Mutations in an antibody Fv modelled against an IS200-like transposase domain

A helix-borne phenylalanine stands out among the many charged residues of the binding site on the target, a bacterial transposase IS200-like domain-containing protein. All structures and outcomes described here were computed, and none was measured in a laboratory.

Target sequence: MNKNFATNRRSIRLPGFDYSEYGYYFVTICTYNREPLFGEIINGKIKLNDAGRIVFDEWNNTANIRKNVELDIFTVMPNHFHAIIKINRPVGANTPNEDRAYINTPNEDRAYINTPNEDRAYINTPLQSPKNNLGAIIRGFKSATTTKINLLLNSPGVPVWQRNYYEHIVREEDELNNIRQYILENPHSWVRDENNPKNF

Starting Fv: VH: QVQLVQSGSELKKPGASVKVSCKASGYLYGQDTMNWVRQAPGQGLEWMGWIEIIDEKPTYAQGFTGRFVFSLDTSVSTAYLQISSLKAEDTAVYYCARSGTGLGKKPSGIGSMDVWGQGTTVTVSS VL: DIQMTQSPSTLSASVGDRVTITCRASQSIIYNLAWYQQKPGKAPKLLIYKADSLASGVPSRFSGSGSGTEFTLTISSLQPDDFATYYCQQTYSSPRTFGQGTKLEIK

Computed backbone of the complex, before any changes:
């Protein structure tokens, strides 16, 4: 956790990156017991079943319900999910009084990670780190998909996802493009994929 | 830098069919959608619906659920709009437009149409 | 279906003016609103996404604001190149309906 904030310390700065933890994150979330819940690979392409379609649609909905995030490439695999997500620094906080009134509206985006009209530190609250915001996004996504999939399958209380997830902040453009290509090609490479049960 | 290039203008008689193509210069990503937008002469933009690349599932706006068919040929990165039983009121410019992140340094927001074809004029007259 | 209503339908203004175009949704779309500019004979161009995010290559005199059901596109200092028709679109859910358009005429 704290290693990801080292960029705010004057002794360690990486060239070519924003000096905060805002930016691109690569995430991987695996199904509980790596069960192939989401579909199958046919001729190098994912064929989503209804549960996999729920995962696909819920991830897209993240952009609708979370200001300051942008979805990059993602793929739904039979037993795991890969995505790149960009977490932007909040903007628009410079509009006075109207921004503060917006924060108090009942349909404010408060269910998620930030107030859309604040760009400054709160006196009583430390700045929300991008990693904490990512954690909330992933928890919300896992919770929503679990609820909908268990309703679909009439399987209340059955875990869908592993408890943890892999995350990696992407610091360089070349690395970002390599990860994008990996995600794009993942269905084609399923036979050799480390998450494929046949390769255990 | 994805570009969308549409097929040329069409002059048709009532009752005929037309198939408008929309070729992407790059790969059609599964998370993206291809939208179709109609603009009748002197009128505003009208969202006709989209087709989802992942499973080629079309969604049609109300009023476009009959004679209008969206399809894909992912092997040539091309989307199609087919209109059957053409009527004079189908005279319009038809645009294809992509929604999605795409690949790039600054992705566009999901749901917005950041890349547009040049438009295809379909004229239906007797 | 979510209906999108723009006002005014036509707006006349002079170079250098500050202009404002309003878009109202029939139900909350949170901030899932895009603005497009269309010049005669050309395809629309994305200006703003997510209510207030400026699309790549769009001049900073364009800005968006609003949330819920009420949204505004502002041009802070009108330029001759800004003569066009402007459309809002909700991007929250299918069908992704457009407003009817606002024609900006330069006096």
């Amino acid at each position: 956790m704290n290693k990801n904030f080292a960029t705010n310390r004057r002794s360690i700065r990486l060239p070519g990156f924003d000096y905060s933890e805002y930016g691109y994150y690569f995430v991987t979330i695996c199904t509980y017991n790596r069960e192939p819940l989401f579909g199958e690979i046919i001729n190098g392409k994912i064929k989503l079943n209804d549960a996999g379609r729920i995962v696909f649609d819920e991830w897209n909905n993240t952009a609708n319900i979370r200001k300051n995030v942008e979805l990059d490439i993602f793929t739904v695999m039979p037993n795991h999910f890969h995505a790149i997500i960009k977490i932007n620094r909040p903007v628009g906080a410079n509009t006075p009084n109207e921004d503060r009134a917006y924060i108090n509206t009942p349909n404010e985006d408060r269910a998620y990670i930030n107030t859309p009209n604040e760009d400054r530190a709160y006196i009583n609250t430390p700045l929300q780190s991008p990693k904490n915001n990512l954690g909330a996004i992933i928890r919300g996504f896992k919770s929503a998909t679990t609820t909908k999939i268990n309703l679909l399958l009439n399987s209340p209380g059955v875990p869908v996802w592993q408890r943890n997830y892999y995350e990696h902040i992407v610091r360089e453009e070349d690395e970002l493009n390599n990860i994008r290509q990996y995600i794009l090609e993942n269905p084609h490479s399923w036979v050799r994929d480390e998450n494929n049960p046949k390769n255990f | 830098q994805v570009q969308l290039v549409q097929s040329g203008s069409e002059l048709k008689k009532p009752g005929a069919s037309v198939k408008v193509s929309c070729k992407a210069s790059g790969y059609l990503y599964g998370q993206d959608t291809m939208n179709w937008v109609r603009q009748a002469p002197g009128q505003g933009l009208e969202w006709m619906g989209w087709i989802e690349i992942i499973d080629e599932k079309p969604t049609y706006a109300q009023g476009f659920t009959g004679r209008f068919v969206f399809s894909l040929d992912t092997s040539v990165s091309t989307a199609y709009l087919q209109i059957s039983s053409l009527k004079a009121e189908d005279t319009a410019v038809y645009y294809c437009a992509r929604s999605g992140t795409g690949l790039g340094k600054k992705p566009s927001g999901i749901g917005s149409m950041d890349v547009w074809g040049q438009g295809t004029t379909v004229t239906v007259s007797s | 279906d979510i209906q999108m209503t723009q006002s005014p339908s036509t707006l006349s203004a002079s170079v250098g003016d500050r202009v404002t175009i309003t878009c109202r949704a029939s139900q909350s779309i949170i901030y899932n609103l895009a603005w497009y500019q269309q010049k005669p004979g050309k395809a629309p161009k994305l200006l703003i996404y997510k209510a207030d995010s400026l699309a790549s290559g769009v001049p900073s005199r364009f800005s968006g604001s609003g949330s819920g059901t009420e949204f505004t596109l502002t041009i802070s200092s009108l330029q001759p190149d800004d003569f066009a028709t402007y459309y809002c679109q909700q991007t929250y859910s299918s069908p992704r309906t457009f407003g009817q358009g606002t024609k900006l005429e330069i006096k």

Numbering is sequential along each chain. Binder residues are marked VH or VL, and unmarked residues belong to the target.

In the starting model, that phenylalanine, Phe56, was covered by VH Gln31 and VH Ile54. VH Tyr27 and VH Tyr29 lay against Leu184, while VH Glu52 and VH Asp55 formed salt bridges with Arg53. CDR-H3 met the strand at Leu71 and Asp72, and VL bound from Asn64 to Glu70. Each variant was built on, and compared with, the best design so far.

1. VH I54M with VH G104E was disfavored by the calculation. In CDR-H2, VH Met54 kept the isoleucine's contact with Phe56 and also reached Ile46. In CDR-H3, the backbone of VH Gly104 had hydrogen-bonded to Arg180, but the glutamate made no lasting contact, despite its complementary charge. The loop may have needed glycine's flexibility, although the two mutations were not separated.

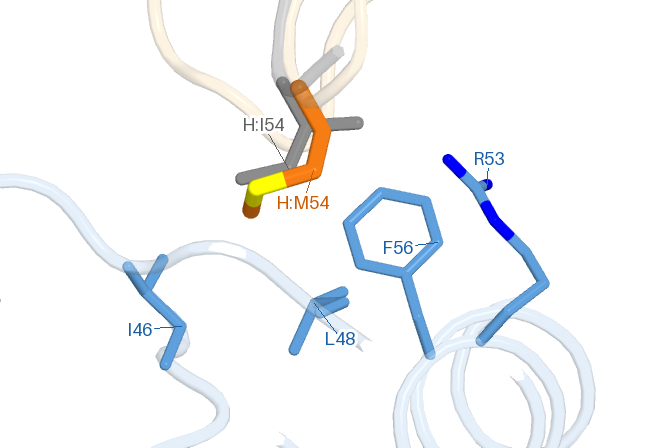
VH I54M beside target Ile46, Leu48, Arg53 and Phe56, with the old side chain gray, the new one orange and target residues blue. Dashes in these pictures mark polar contacts in a single prediction; the discussion ignores those that don't recur across predictions.

2. VH T101P with VL S53Y was far superior by the score and became the best design so far. In CDR-H3, the proline kept the threonine's contact with Asp72 but gave up Leu71. In CDR-L2, where the serine had made no steady contact, VL Tyr53 rested on Lys67 and Glu70 and hydrogen-bonded to Asn88 and the Lys67 backbone. The longer side chain plausibly filled unused space. Elsewhere, VH Pro107 gained contact with Leu71.

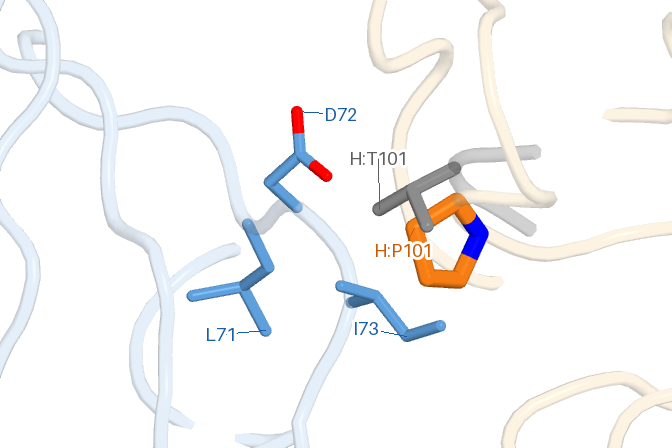
VH T101P near target Leu71, Asp72 and Ile73.

3. The calculation disfavored VH D55L with VL Y31F. VH Leu55 in CDR-H2 still touched Arg53 but could not form the aspartate's salt bridge. In CDR-L1, VL Tyr31 had hydrogen-bonded to the target backbone from Ala63 to Lys67. The phenylalanine kept the packing but, lacking a hydroxyl, made none of those bonds. Either polar loss could explain the result.

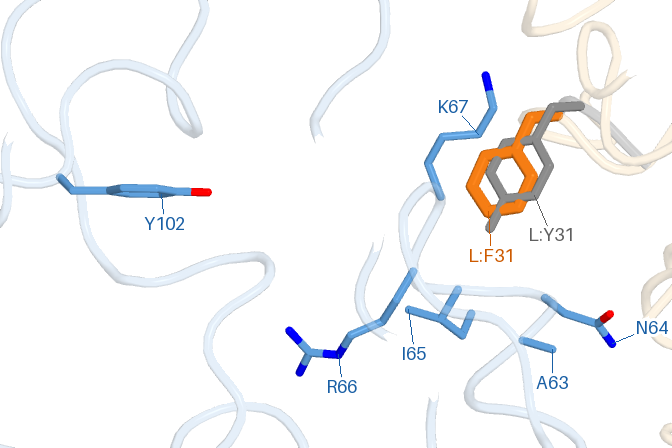
VL Y31F along target Ala63 to Lys67.

4. VH Y29Q with VH L103G was strongly disfavored. VH Tyr29 in CDR-H1 had leaned on Leu184, and VH Leu103 in CDR-H3 on Arg180. The variant could not be placed on the target with confidence, so its contacts were unknown. Removing two bulky side chains from the same target helix may have left too little nonpolar support.

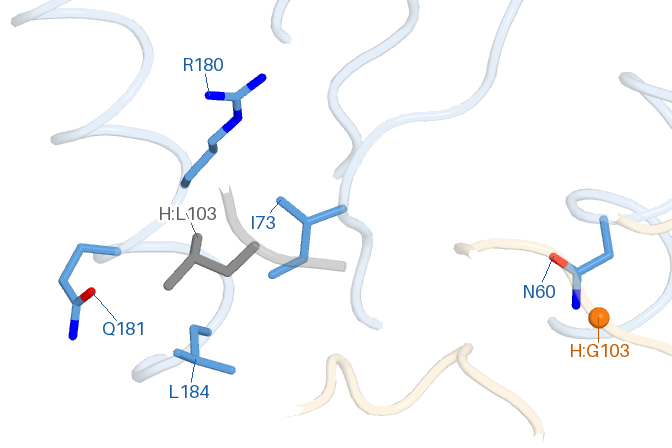
VH L103G near target Arg180, Gln181 and Leu184, with the variant superimposed on the earlier design's pose.

5. VH G30F with VH I54Y proved inferior by the score. VH Gly30 in CDR-H1 had only grazed Phe56, whereas the phenylalanine contacted Phe56, Phe74 and Thr75. VH Tyr54 kept the isoleucine's contact with Leu48 and bonded to its backbone, but left Phe56. A hydrogen bond from VH Thr74 to Lys45 also disappeared. Two added rings may have crowded this patch.

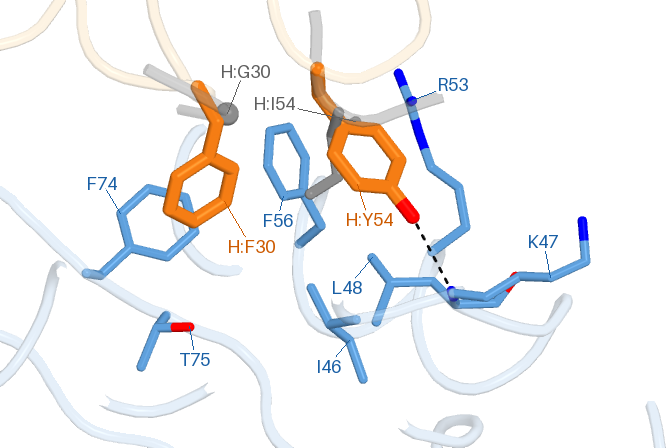
VH I54Y and VH G30F near target Leu48, Phe56, Phe74 and Thr75.

6. VH P101T with VH G102V was favored by the calculation and was carried forward. The restored threonine regained Leu71, showing that the proline was dispensable in this setting. Where the glycine had made no steady contact, VH Val102 packed against Asp72 and Ile73, suggesting that a compact nonpolar group suited the strand. VH Gln31 also recovered its bond to the Asp72 backbone, and VH Lys105 engaged Glu173 and Arg180.

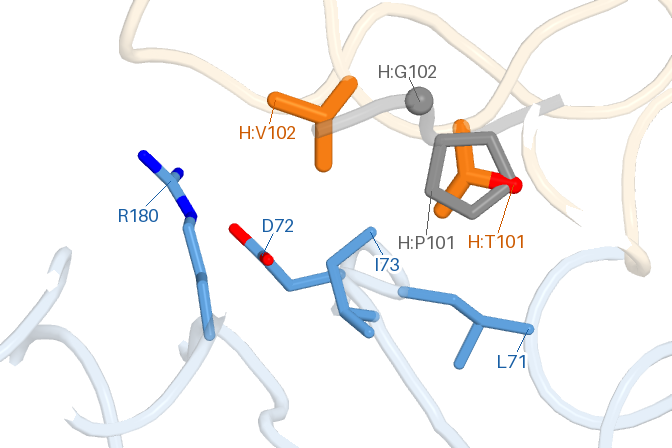
VH P101T and VH G102V near target Leu71, Asp72, Ile73 and Arg180.

7. VH E56D with VL Y31F was far inferior by the score. Neither acid at VH position 56, in CDR-H2, held a contact with the target. The pose shifted, and VL Phe31 lay on Ile54 and Lys148, away from the backbone that the tyrosine had bonded. VH Tyr29 lost Ile73, and VH Val102 lost Asp72. The hydroxyl may have helped position the Fv, although the same mutation had not displaced the ring in variant 3.

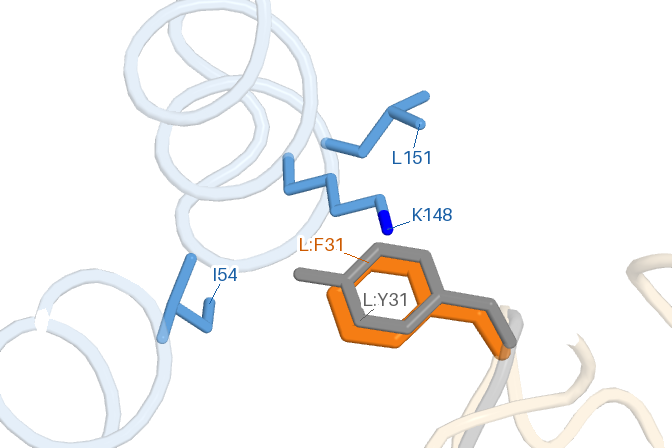
VL Y31F near target Ile54, Lys148 and Leu151, with the earlier binder superimposed on the new pose.

8. VH P107D with VL Y31H was disfavored by the calculation. VH Pro107 in CDR-H3 had sat against Tyr24, Glu70 and Lys86. The aspartate only brushed Glu70, Leu71 and Asp72, where like charges may have repelled it. The shorter VL His31 still packed on Arg66 and Lys67, but of the tyrosine's backbone bonds it kept only that to Ala63. VH Val102 also lost its hold on the strand.

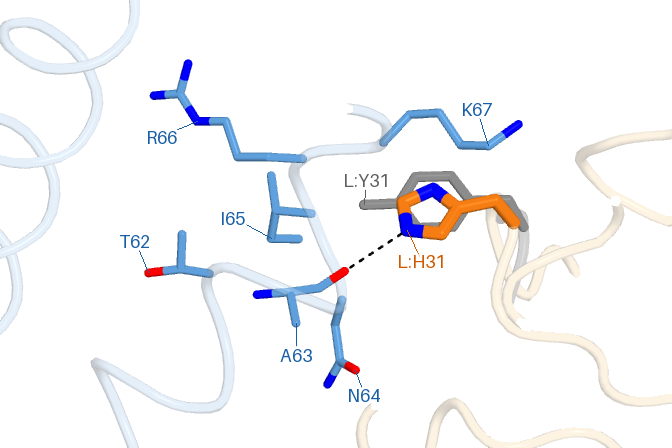
VL Y31H along target Thr62 to Lys67.

9. VH I110Q with VL Y53R was superior by the score, and both mutations were kept. In CDR-H3, VH Ile110 had touched Asn60, whereas the glutamine lay against Glu70 and hydrogen-bonded to the Leu71 backbone. VL Arg53 traded the tyrosine's contacts with Lys67, Glu70 and Asn88 for a bond to the Val69 backbone. VH Thr101 gained a bond to the Asp72 backbone, and VL Lys50 moved toward Ala63 and Asn64. Long polar side chains appeared to suit the strand's accessible main chain, though neither mutation could be credited alone.

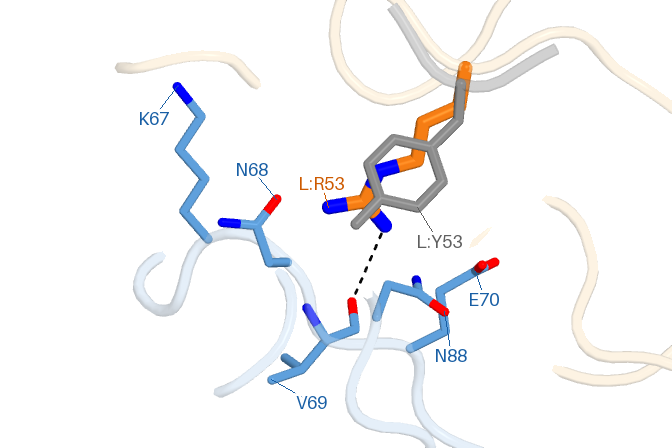
VL Y53R near target Lys67, Val69, Glu70 and Asn88.

10. The calculation strongly disfavored VH Q31I with VH P107L. In CDR-H1, VH Ile31 preserved the packing on Phe56, Ile73 and Phe74 but could not replace the glutamine's bonds to the Asp72 and Phe74 backbone. VH Leu107 kept Glu70 and Lys86 but lost Tyr24, and it may have loosened a loop that proline had stiffened. A new salt bridge from VL Arg53 to Glu70 did not compensate.

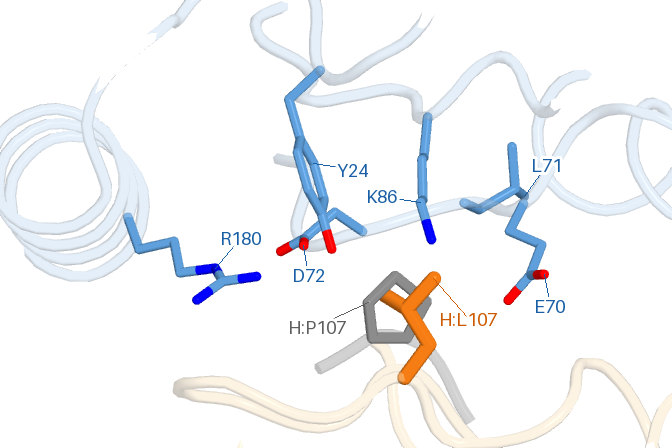
VH P107L near target Tyr24, Glu70 and Lys86.

11. VH Q31M with VH Q110S was inferior by a wide margin. Methionine, like isoleucine, kept the nonpolar contacts of VH Gln31 without its hydrogen bonds. The short VH Ser110 gave up Glu70 and Leu71 and only skimmed Ala63 and Asn64. VH Thr101 also lost its bond to Asp72. The shedding of so many links to the strand backbone was a likely cause.

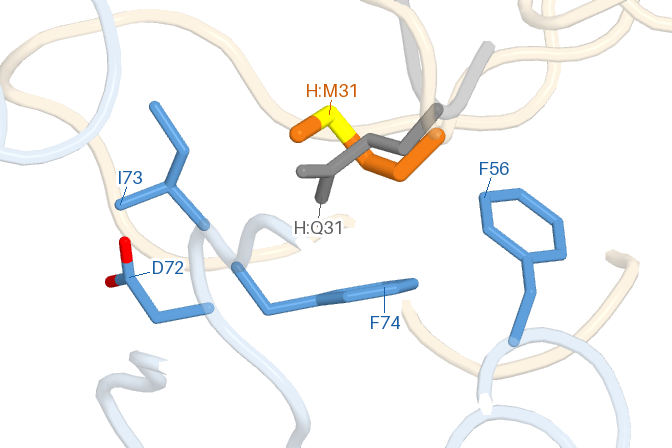
VH Q31M near target Phe56, Asp72, Ile73 and Phe74.

12. VH Q31N with VH P107S was strongly disfavored by the calculation, and no reliable binding pose emerged. Asparagine retains an amide but is one carbon shorter than glutamine, so it may have fallen short of the Asp72 and Phe74 backbone. Serine removed the ring that had met Tyr24, Glu70 and Lys86. Without a pose, both explanations remained conjecture.

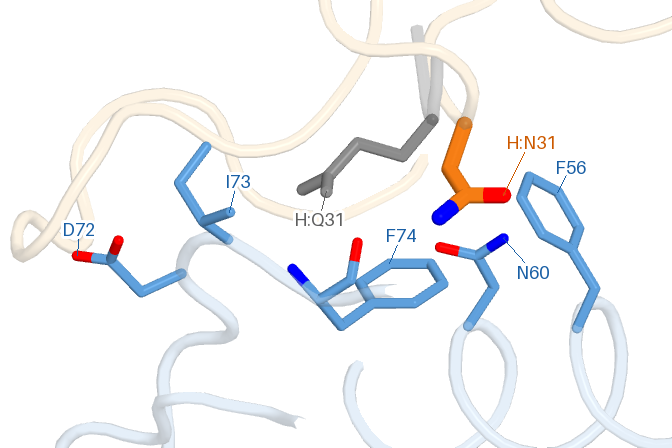
VH Q31N near target Phe56, Asp72, Ile73 and Phe74, with the variant superimposed on the earlier design's pose.

13. VH Y27L with VL R53H was about level by the score and was not adopted. In CDR-H1, VH Leu27 made only slight contact with Leu184, on which the tyrosine had packed. VL His53 lost the bond to Val69 and scarcely reached Lys67 and Glu70. However, VL Lys50 left Ala63 and Asn64 to bond with the backbone of Arg66, Lys67 and Val69, which may have offset these losses.

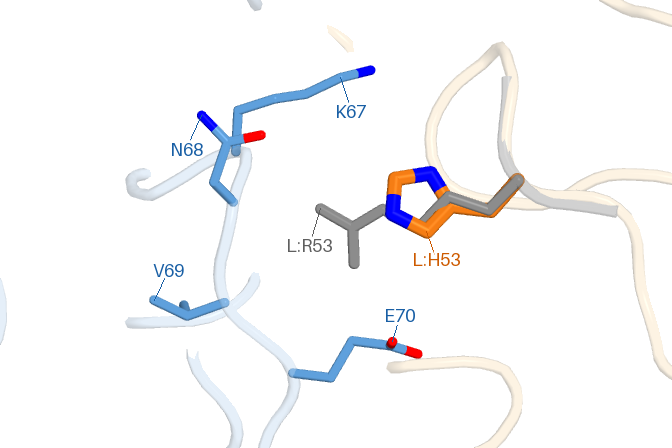
VL R53H along target Lys67 to Glu70.

14. VH S108L with VL Y49F was heavily disfavored. VH position 108 in CDR-H3 stayed peripheral, with serine grazing Glu70 and leucine grazing Leu71. The framework residue VL Tyr49 had both packed against and hydrogen-bonded to Glu70, but the phenylalanine did neither. VH Pro107 lost Glu70 as well. The missing hydroxyl seemed the likelier cause, and a salt bridge from VL Arg53 to Glu70 did not make up for it.

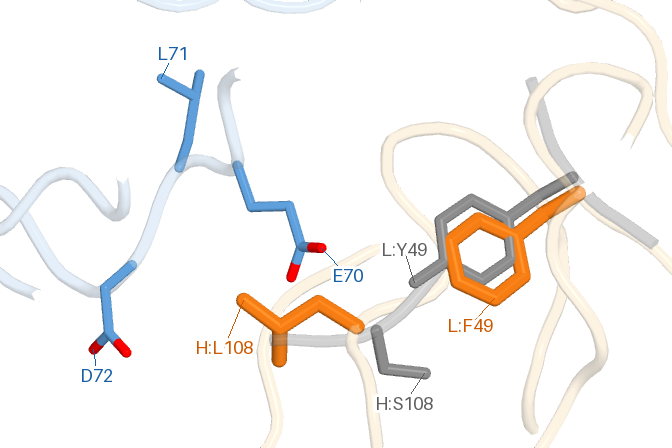
VL Y49F and VH S108L near target Glu70, Leu71 and Asp72.

15. VH Y27V with VH Y29F was far inferior by the score. The small VH Val27 no longer reached Leu184, while VH Phe29 kept the tyrosine's contacts with Ile73 and Leu184. VL Tyr49 lost its packing on Glu70. Since weakened contact at VH position 27 had been tolerated in variant 13, the contacts did not readily explain so large a decline.

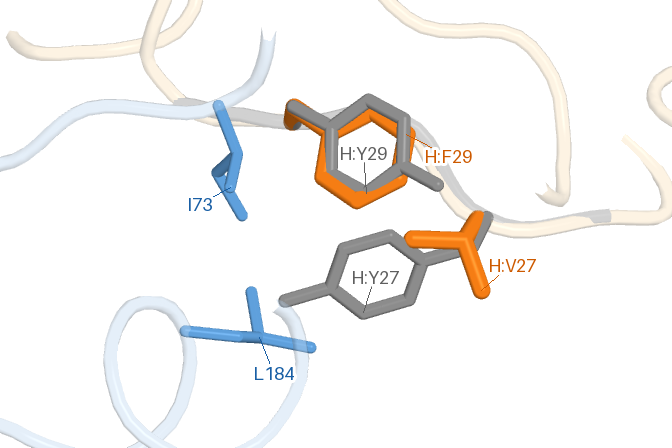
VH Y29F and VH Y27V near target Ile73 and Leu184.

Variant 9 was the best design overall. It differed from the start by VH G102V, VH I110Q and VL S53R, was far superior to it by the score, and had a confidently predicted interface.

Final Fv: VH: QVQLVQSGSELKKPGASVKVSCKASGYLYGQDTMNWVRQAPGQGLEWMGWIEIIDEKPTYAQGFTGRFVFSLDTSVSTAYLQISSLKAEDTAVYYCARSGTVLGKKPSGQGSMDVWGQGTTVTVSS VL: DIQMTQSPSTLSASVGDRVTITCRASQSIIYNLAWYQQKPGKAPKLLIYKADRLASGVPSRFSGSGSGTEFTLTISSLQPDDFATYYCQQTYSSPRTFGQGTKLEIK

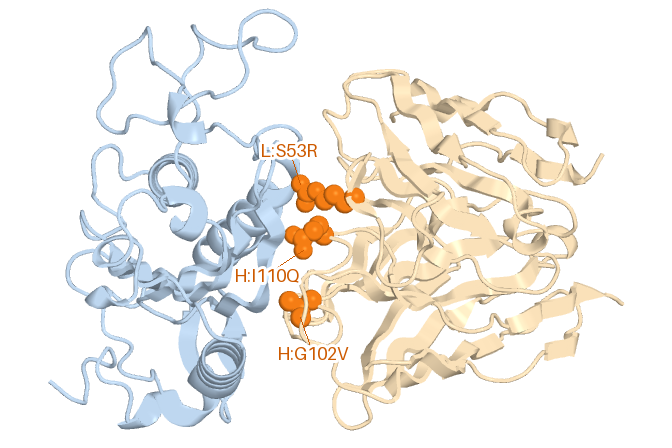
The final complex, with the target pale blue, the binder pale orange and side chains that differ from the start shown as orange spheres.

Because mutations came in pairs, the preferences at single positions remained inferences. The predictions chiefly favored hydrogen bonds to the target backbone from Ala63 to Phe74, supported by close packing. VL Tyr31 supplied these along Ala63 to Lys67, and VH Gln31, VH Thr101 and VH Gln110 along the strand. VL position 53 accepted several large polar side chains.

The calculations also favored a compact nonpolar residue at VH 102, proline at VH 107, tyrosine at VL 49 facing Glu70, and an acid at VH 55 facing Arg53. Isoleucine at VH 54 and tyrosine at VH 29 covered Phe56 and Leu184, respectively. The changes to avoid, according to the predictions, were removing the hydroxyl of VL Tyr31 or VL Tyr49, shortening VH Gln31 or making it nonpolar, placing acids at VH 104 or VH 107, and adding aromatic bulk around Phe56.